Researcher: One phenylalanine stands out in this target, set in a loop with a glycine and a serine close by. What is the protein, and what faces that ring?

Modeller: It is the arsenate-mycothiol transferase ArsC1, an enzyme of arsenate detoxification. All the structures and binding effects we discuss are computed, and only experiments could confirm them.

Researcher: Here are the starting sequences, so that we can use numbers.
Target: MKILFLCTGNSCRSILSEVLFNNRAPAGWKAFSAGSKPSGIVHPFTLKTLENLGLSTEGLFSKHIDDCEQYQPDVVITVCDQAAQEACPLYLGAAIKAHWGLSDPSHLNLPEIEKLQEFQKTIDHINRRLDVLFSLDVKQLPRAELIAEINKISNIG
Starting binder, a minibinder: MSEEEREEIRRELERLRKEVQRMLREKSRHRKRFKREMKKLEKKGDGEDSKEAKKLMKKHMRLMKYLRKERRRLQKEMNVLQKLLL

Modeller: The phenylalanine is the target's F61. In the starting model, binder residues R68, R71, R72 and Q75, all on helix 2, lie against it. Nearby, the target offers a small nonpolar patch (I41, V42, P44, L47) and acidic residues (E51, E58, D66, D67). Binder helix 1 covers G40 and reaches D66 and D67.

Researcher: Start with K27Y+Q75K+K83R. K27 is on helix 1, the other two on helix 2. Any predicted binding penalty?

Modeller: Yes, a penalty is predicted, so the template stays as it was. Before, K27 paired with the target's D67, K83 paired with E51, and Q75 sat against V42 and F61. The variant's pose is too uncertain to read new contacts from. Tyrosine cannot replace lysine's charge opposite D67, which may contribute, but the three mutations aren't separated.

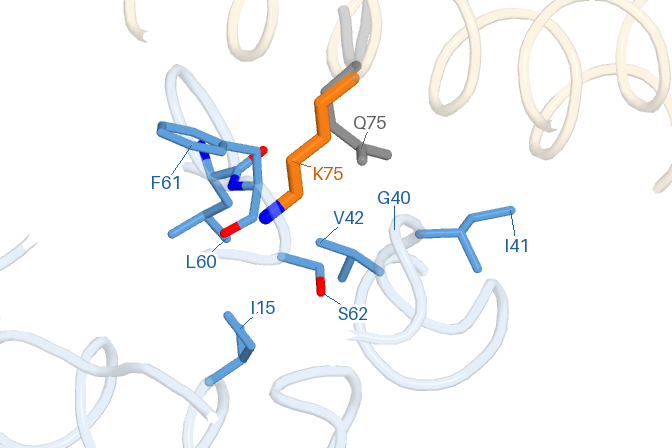
Q75K on binder helix 2, with the old side chain in gray, the new one in orange and target residues including V42, F61 and S62 in blue. Throughout, dashed lines are the polar contacts of just the one model drawn; a bond that most other predictions lack is treated as absent in the text.

Researcher: Next, R68I+R72Q, two helix 2 positions at F61. How does this variant fare against the target compared with the template?

Modeller: It is predicted to fare better, and both mutations go into the template. I68 still rests on F61. Q72 keeps that contact, adds G59, and its side chain hydrogen-bonds to G59's backbone. L86 loses its contact with P44. A plausible reason is that isoleucine suits the greasy ring better than a charged arginine, though the pair was tried together.

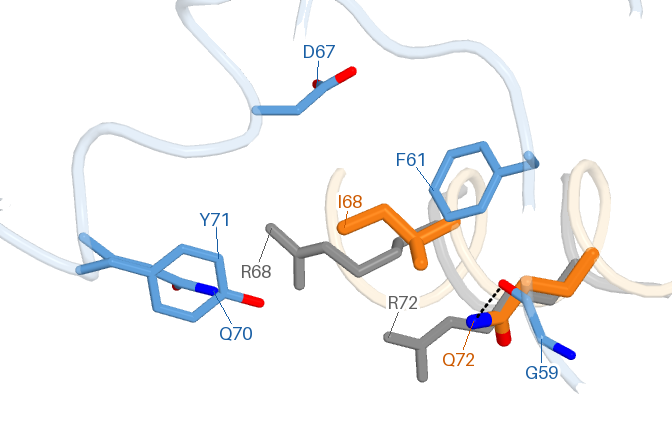
R68I and R72Q on binder helix 2, near the target's G59 and F61.

Researcher: Q82 lies further along helix 2, against the target's P44. With Q82→F, would the binder hold on more firmly?

Modeller: Yes, more firmly, by prediction, and F82 joins the template. The glutamine touched only P44 in the previous model; the phenylalanine covers I41 as well. A large nonpolar side chain probably suits this nonpolar patch better than a polar one.

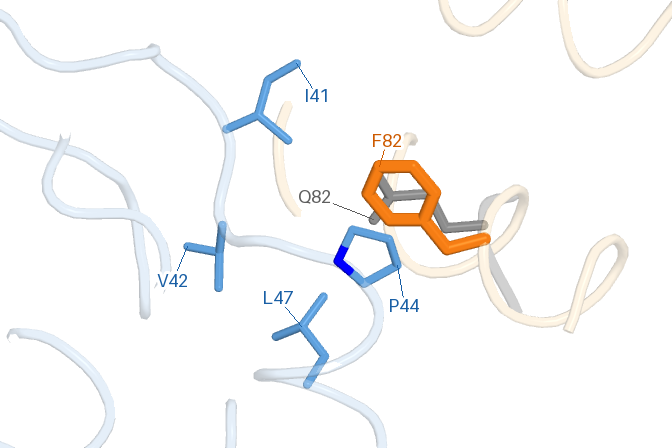
Q82F on binder helix 2, beside the target's I41 and P44.

Researcher: What about a smaller nonpolar side chain there, F82→I? Would the variant lose its grip?

Modeller: Its grip is expected to loosen, so F82 stays. I82 still meets I41 and P44, but elsewhere Q72 loses G59 and Q75 loses its hydrogen bond to V42's backbone. Isoleucine is smaller than phenylalanine and may fill the patch less well.

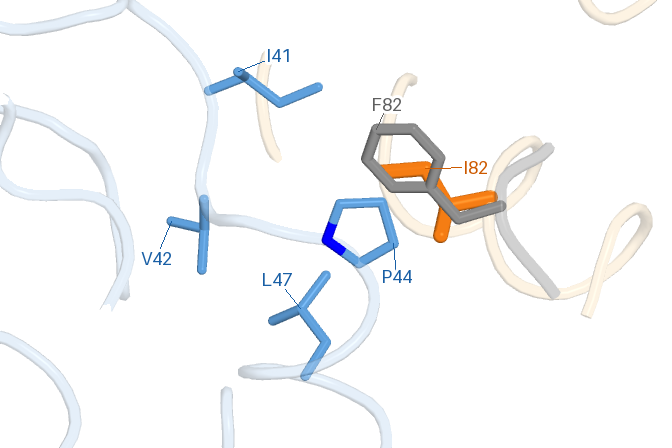
F82I on binder helix 2, beside the target's I41 and P44.

Researcher: Now R17F+F82Y. R17 is on helix 1, against I41. Is this favourable or unfavourable for binding?

Modeller: Neither; it is modelled as neutral, and the template doesn't change. F17 keeps the I41 contact, while Y82 keeps P44 and gives up I41. Tyrosine stays aromatic but adds a polar hydroxyl, which may bring little to a nonpolar patch. The pairing could also hide opposing effects.

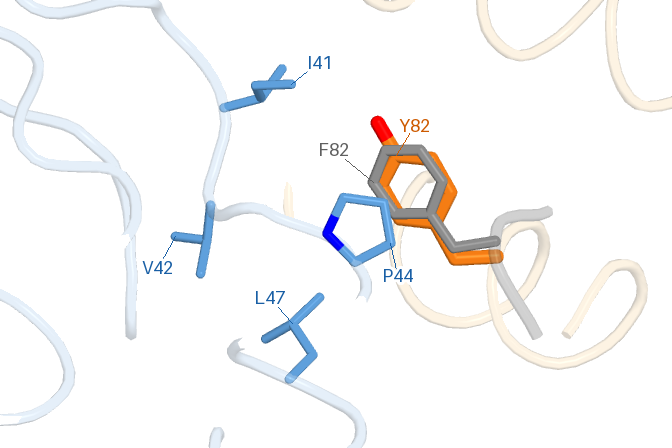
F82Y on binder helix 2, near the target's I41 and P44.

Researcher: M57H+R71N are both on helix 2. M57 has no steady target contact, while R71 reaches the loop around F61. Any predicted penalty?

Modeller: None; a bonus is predicted, and both mutations are carried forward. R71 had hydrogen-bonded to the backbones of G40 and S62 and lain on F61. N71 keeps only F61, and H57 still has no steady contact. With fewer contacts listed, the contacts don't explain the gain, nor can it be assigned to either mutation.

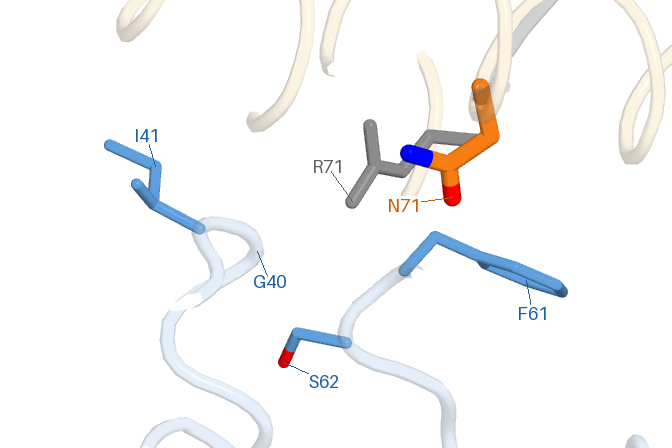
R71N on binder helix 2, near the target's G40, F61 and S62.

Researcher: Then Q72H+K83R: Q72 at G59 and F61, K83 at E51. How does this variant compare with the template?

Modeller: The two are predicted to fare about equally, so Q72 and K83 remain. H72 still lies on G59 and F61 but loses the hydrogen bond to G59's backbone. R83 keeps the salt bridge with E51, as its positive charge allows, and gains a hydrogen bond to T57. The loss and the gain may offset each other.

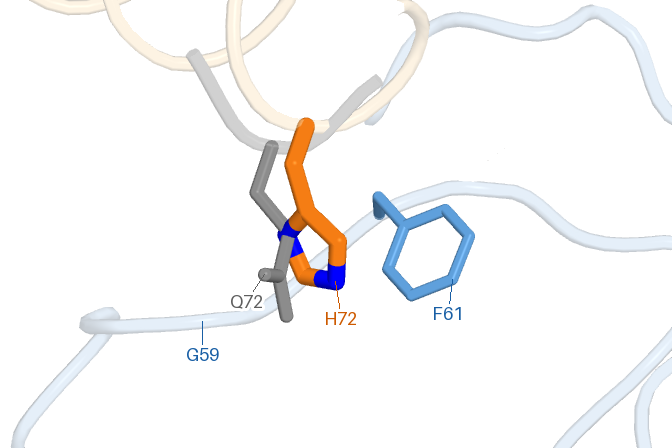
Q72H on binder helix 2, near the target's G59 and F61.

Researcher: Consider Q21G+N79R. On helix 1, Q21 hydrogen-bonds to S39's backbone; on helix 2, N79 sits against L47. Would the binder hold on more firmly?

Modeller: No, less firmly, according to the model, and the template is kept. G21 has no side chain to replace the lost hydrogen bond, a likely cost. R79 keeps L47 and adds a hydrogen bond to T57's backbone. Other contacts shift too: R31 gains a salt bridge with D66, while R17 leaves I41 and N71 leaves F61. The two mutations aren't separated.

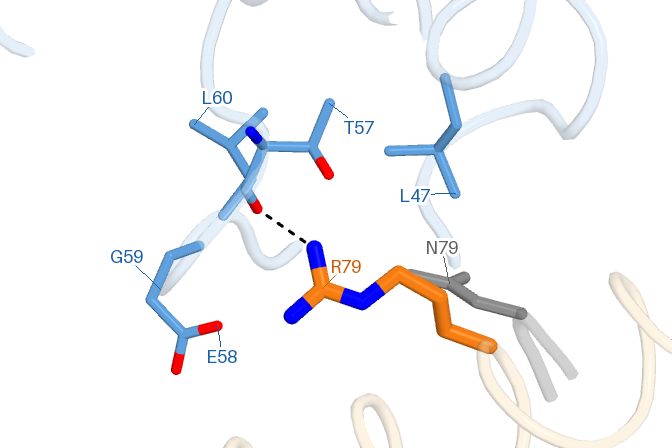
N79R on binder helix 2, near the target's L47 and T57.

Researcher: Two helix 1 positions now: V20F+R31H. V20 touches G40, and R31 serves D66 and D67. Would this variant lose its grip?

Modeller: Yes, its grip is predicted to loosen by a wide margin, and neither mutation is kept. F20 spreads over P38, S39 and G40. H31, however, loses the salt bridge with D67 and every contact with D66, leaving only a marginal one with E69. Q21 also loses its bond to S39. Histidine is shorter than arginine and often uncharged, so weaker pairing with the acids is a reasonable suspect, though F20 could share the blame.

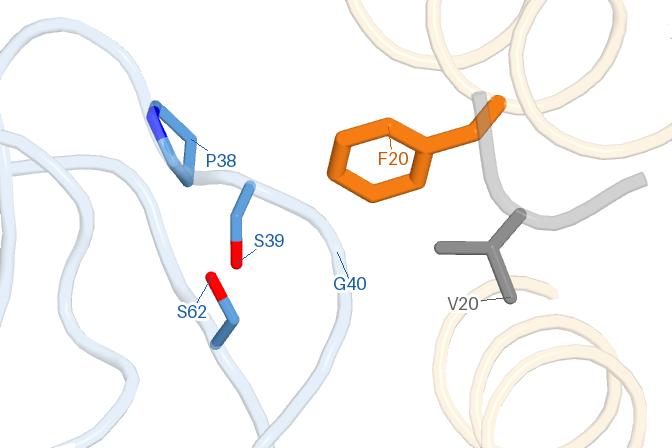
V20F on binder helix 1, near the target's P38, S39 and G40.

Researcher: D46 is in the loop between the helices, without a steady target contact. Is D46→K favourable or unfavourable?

Modeller: Neither; it looks neutral in the predictions, and D46 stays. K46 finds no steady contact either. Reversing a charge probably matters little this far from the target.

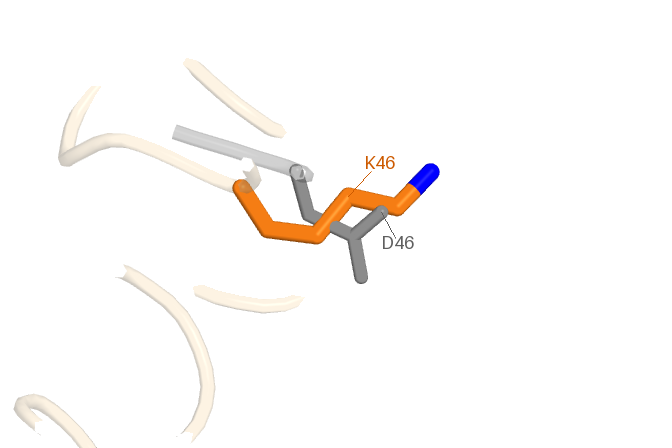
D46K in the binder's loop, with no target residue close enough to be drawn.

Researcher: Back to helix 1, with R17→G. R17 rests on I41. Any predicted penalty?

Modeller: None, and no bonus either; the template keeps R17. Glycine has no side chain and gives up the I41 contact entirely, so that contact seems to contribute little in the model.

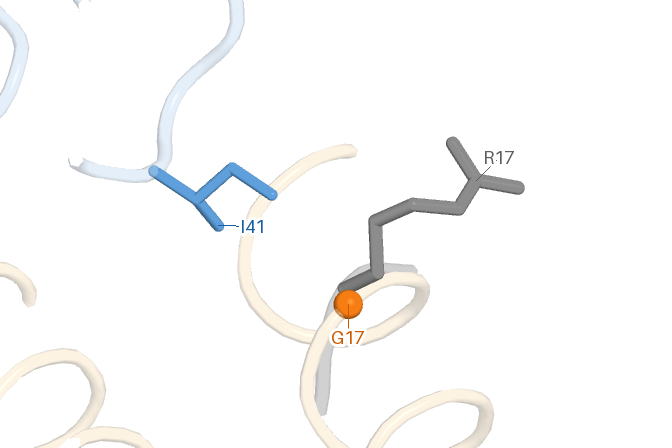
R17G on binder helix 1, near the target's I41.

Researcher: Now M61K+N79I+L86M. M61 is on helix 2, at most grazing the target's Q70; N79 faces L47; L86, at the chain's end, meets P44, F45 and K48. How does the variant fare?

Modeller: Better than the template, by prediction, so all three mutations are carried forward. I79 reaches V42 as well as L47, a plausible benefit of a nonpolar side chain in a nonpolar patch. M86 now meets L47 and K48, and K61 meets nothing steadily. Q75 moves its hydrogen bond from V42's backbone to S62's, and Q72 loses its bond to G59. The gain belongs to the set.

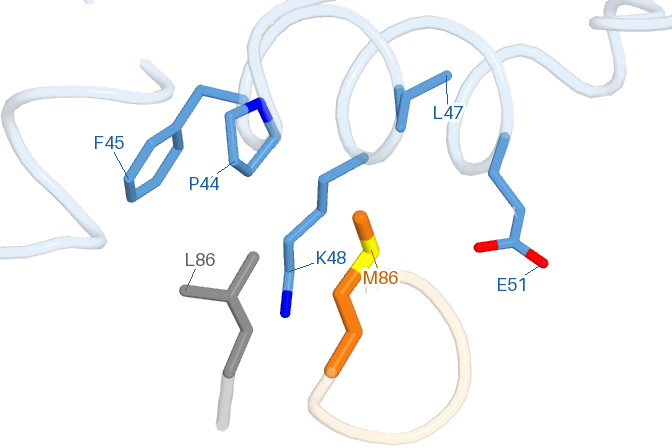
L86M at the end of the binder chain, near the target's P44, L47 and K48.

Researcher: M23V+Y66P comes next, on helix 1 and helix 2, both without steady target contacts. Would the binder hold on more firmly?

Modeller: Yes, more firmly, the model suggests, and both enter the template. Neither new residue gains a steady contact. R31 swaps its salt bridge with D66 for a hydrogen bond to H64, which hardly explains the improvement. Proline usually disrupts helices, so P66 deserves caution.

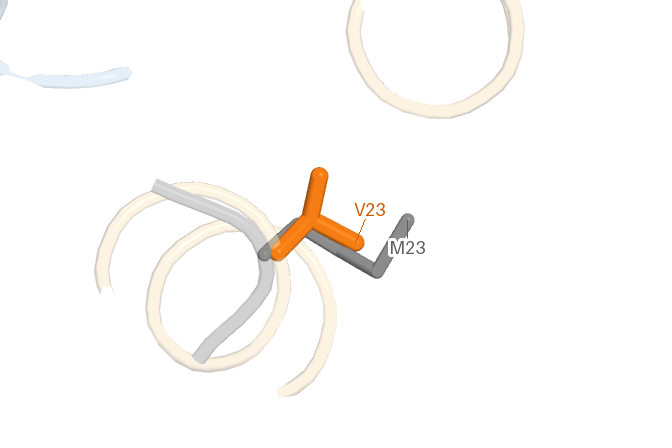
M23V on binder helix 1, with no target residue close enough to be drawn.

Researcher: Try E48L+K61R+F82L: a loop residue, then two on helix 2. Only F82 has firm contacts, with I41, P44 and L47. Would the variant lose its grip?

Modeller: No, its grip is predicted to stay the same, and the template stands. L82 keeps I41 and L47 but loses P44. L48 and R61 make only marginal contacts, with L90 and Q70. Leucine is still nonpolar, which may be why the patch accepts it here.

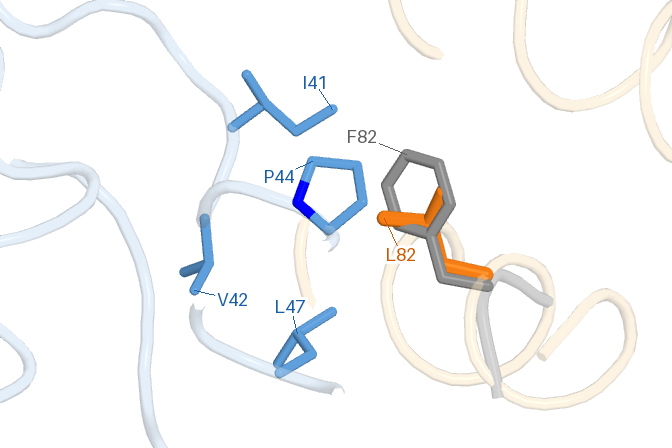
F82L on binder helix 2, near the target's I41, P44 and L47.

Researcher: R17 no longer touches the target steadily in the current template. Is R17→K favourable or unfavourable?

Modeller: Neither; it is computed to be neutral, and R17 stays. K17 only grazes I41. Both side chains are positively charged, so little changes.

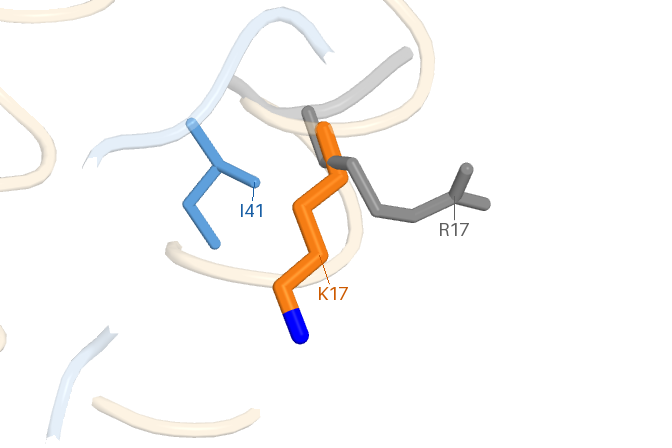
R17K on binder helix 1, near the target's I41.

Researcher: S28, also on helix 1, has no steady contact. Any predicted penalty from S28→D?

Modeller: None, and no bonus either; S28 remains. D28 makes no steady contact, so its added charge probably has little to act on.

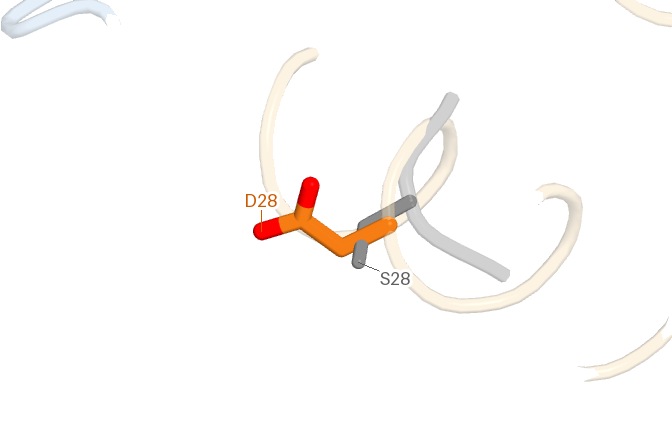
S28D on binder helix 1, with no target residue close enough to be drawn.

Researcher: And V20I+M78L, with V20 against G40 and M78, on helix 2, against I41? How does that variant compare?

Modeller: It is predicted to fare about equally, so V20 and M78 stay. I20 still covers G40 and L78 still covers I41. Swapping one nonpolar side chain for another of similar size probably changes little.

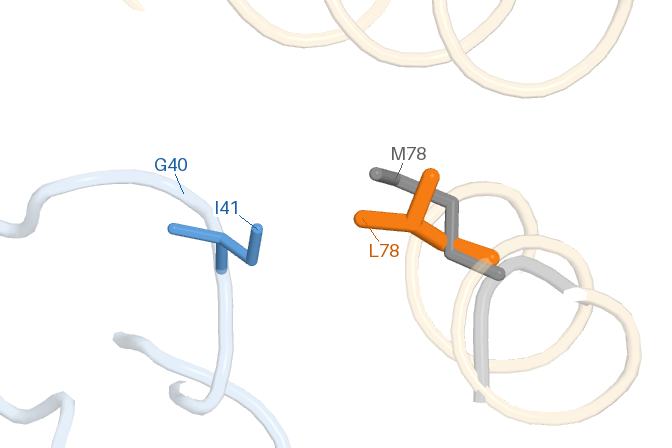
M78L on binder helix 2, near the target's G40 and I41.

Researcher: Which design finishes best?

Modeller: The template that took in M23V+Y66P, predicted to be far better than the starting design.
Final binder: MSEEEREEIRRELERLRKEVQRVLREKSRHRKRFKREMKKLEKKGDGEDSKEAKKLHKKHKRLMKPLIKENQRLQKEMIVLFKLLM

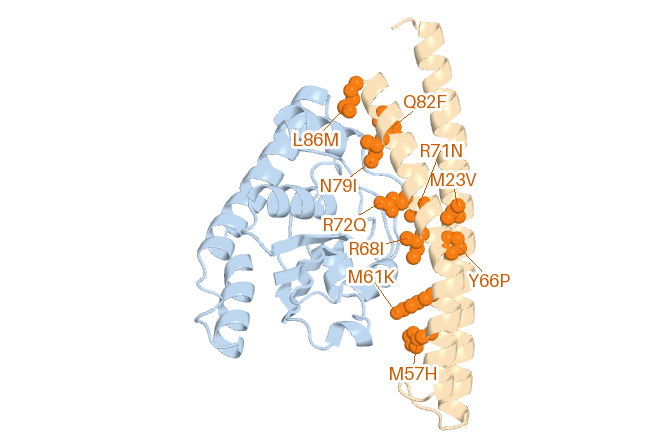
The whole final complex, with the target in pale blue, the binder in pale orange and the side chains that differ from the start as orange spheres.

Researcher: So what does this target want from a binder?

Modeller: The predictions favor nonpolar side chains over I41, V42, P44 and L47. At position 82, phenylalanine beats glutamine and isoleucine in single swaps; tyrosine and leucine look neutral, but only in combinations. I79 and M86 fit the same picture, though they arrived together with K61.

Around F61, the favored set is I68, N71, Q72 and Q75, with Q75's side chain bonding to S62's backbone. On helix 1, a small or medium nonpolar residue at 20 suits G40, and a polar side chain at 21 can reach S39's backbone.

Positive charges suit the acidic residues: K27 for D67, K76 for E58, and lysine or arginine at 83 for E51. R31 lies by D66 and H64. K76 was never varied, and the others changed only in combinations.

Avoid, with that same doubt, stripping the side chain from 21, losing the positive charge at 27 or 31, or putting a bulky ring at 20. Position 17 seems free to vary, and single changes at 28 and 46, away from the target, did nothing. The gains that came with H57, V23 and P66 remain unexplained by contacts, so they are poor grounds for a general rule.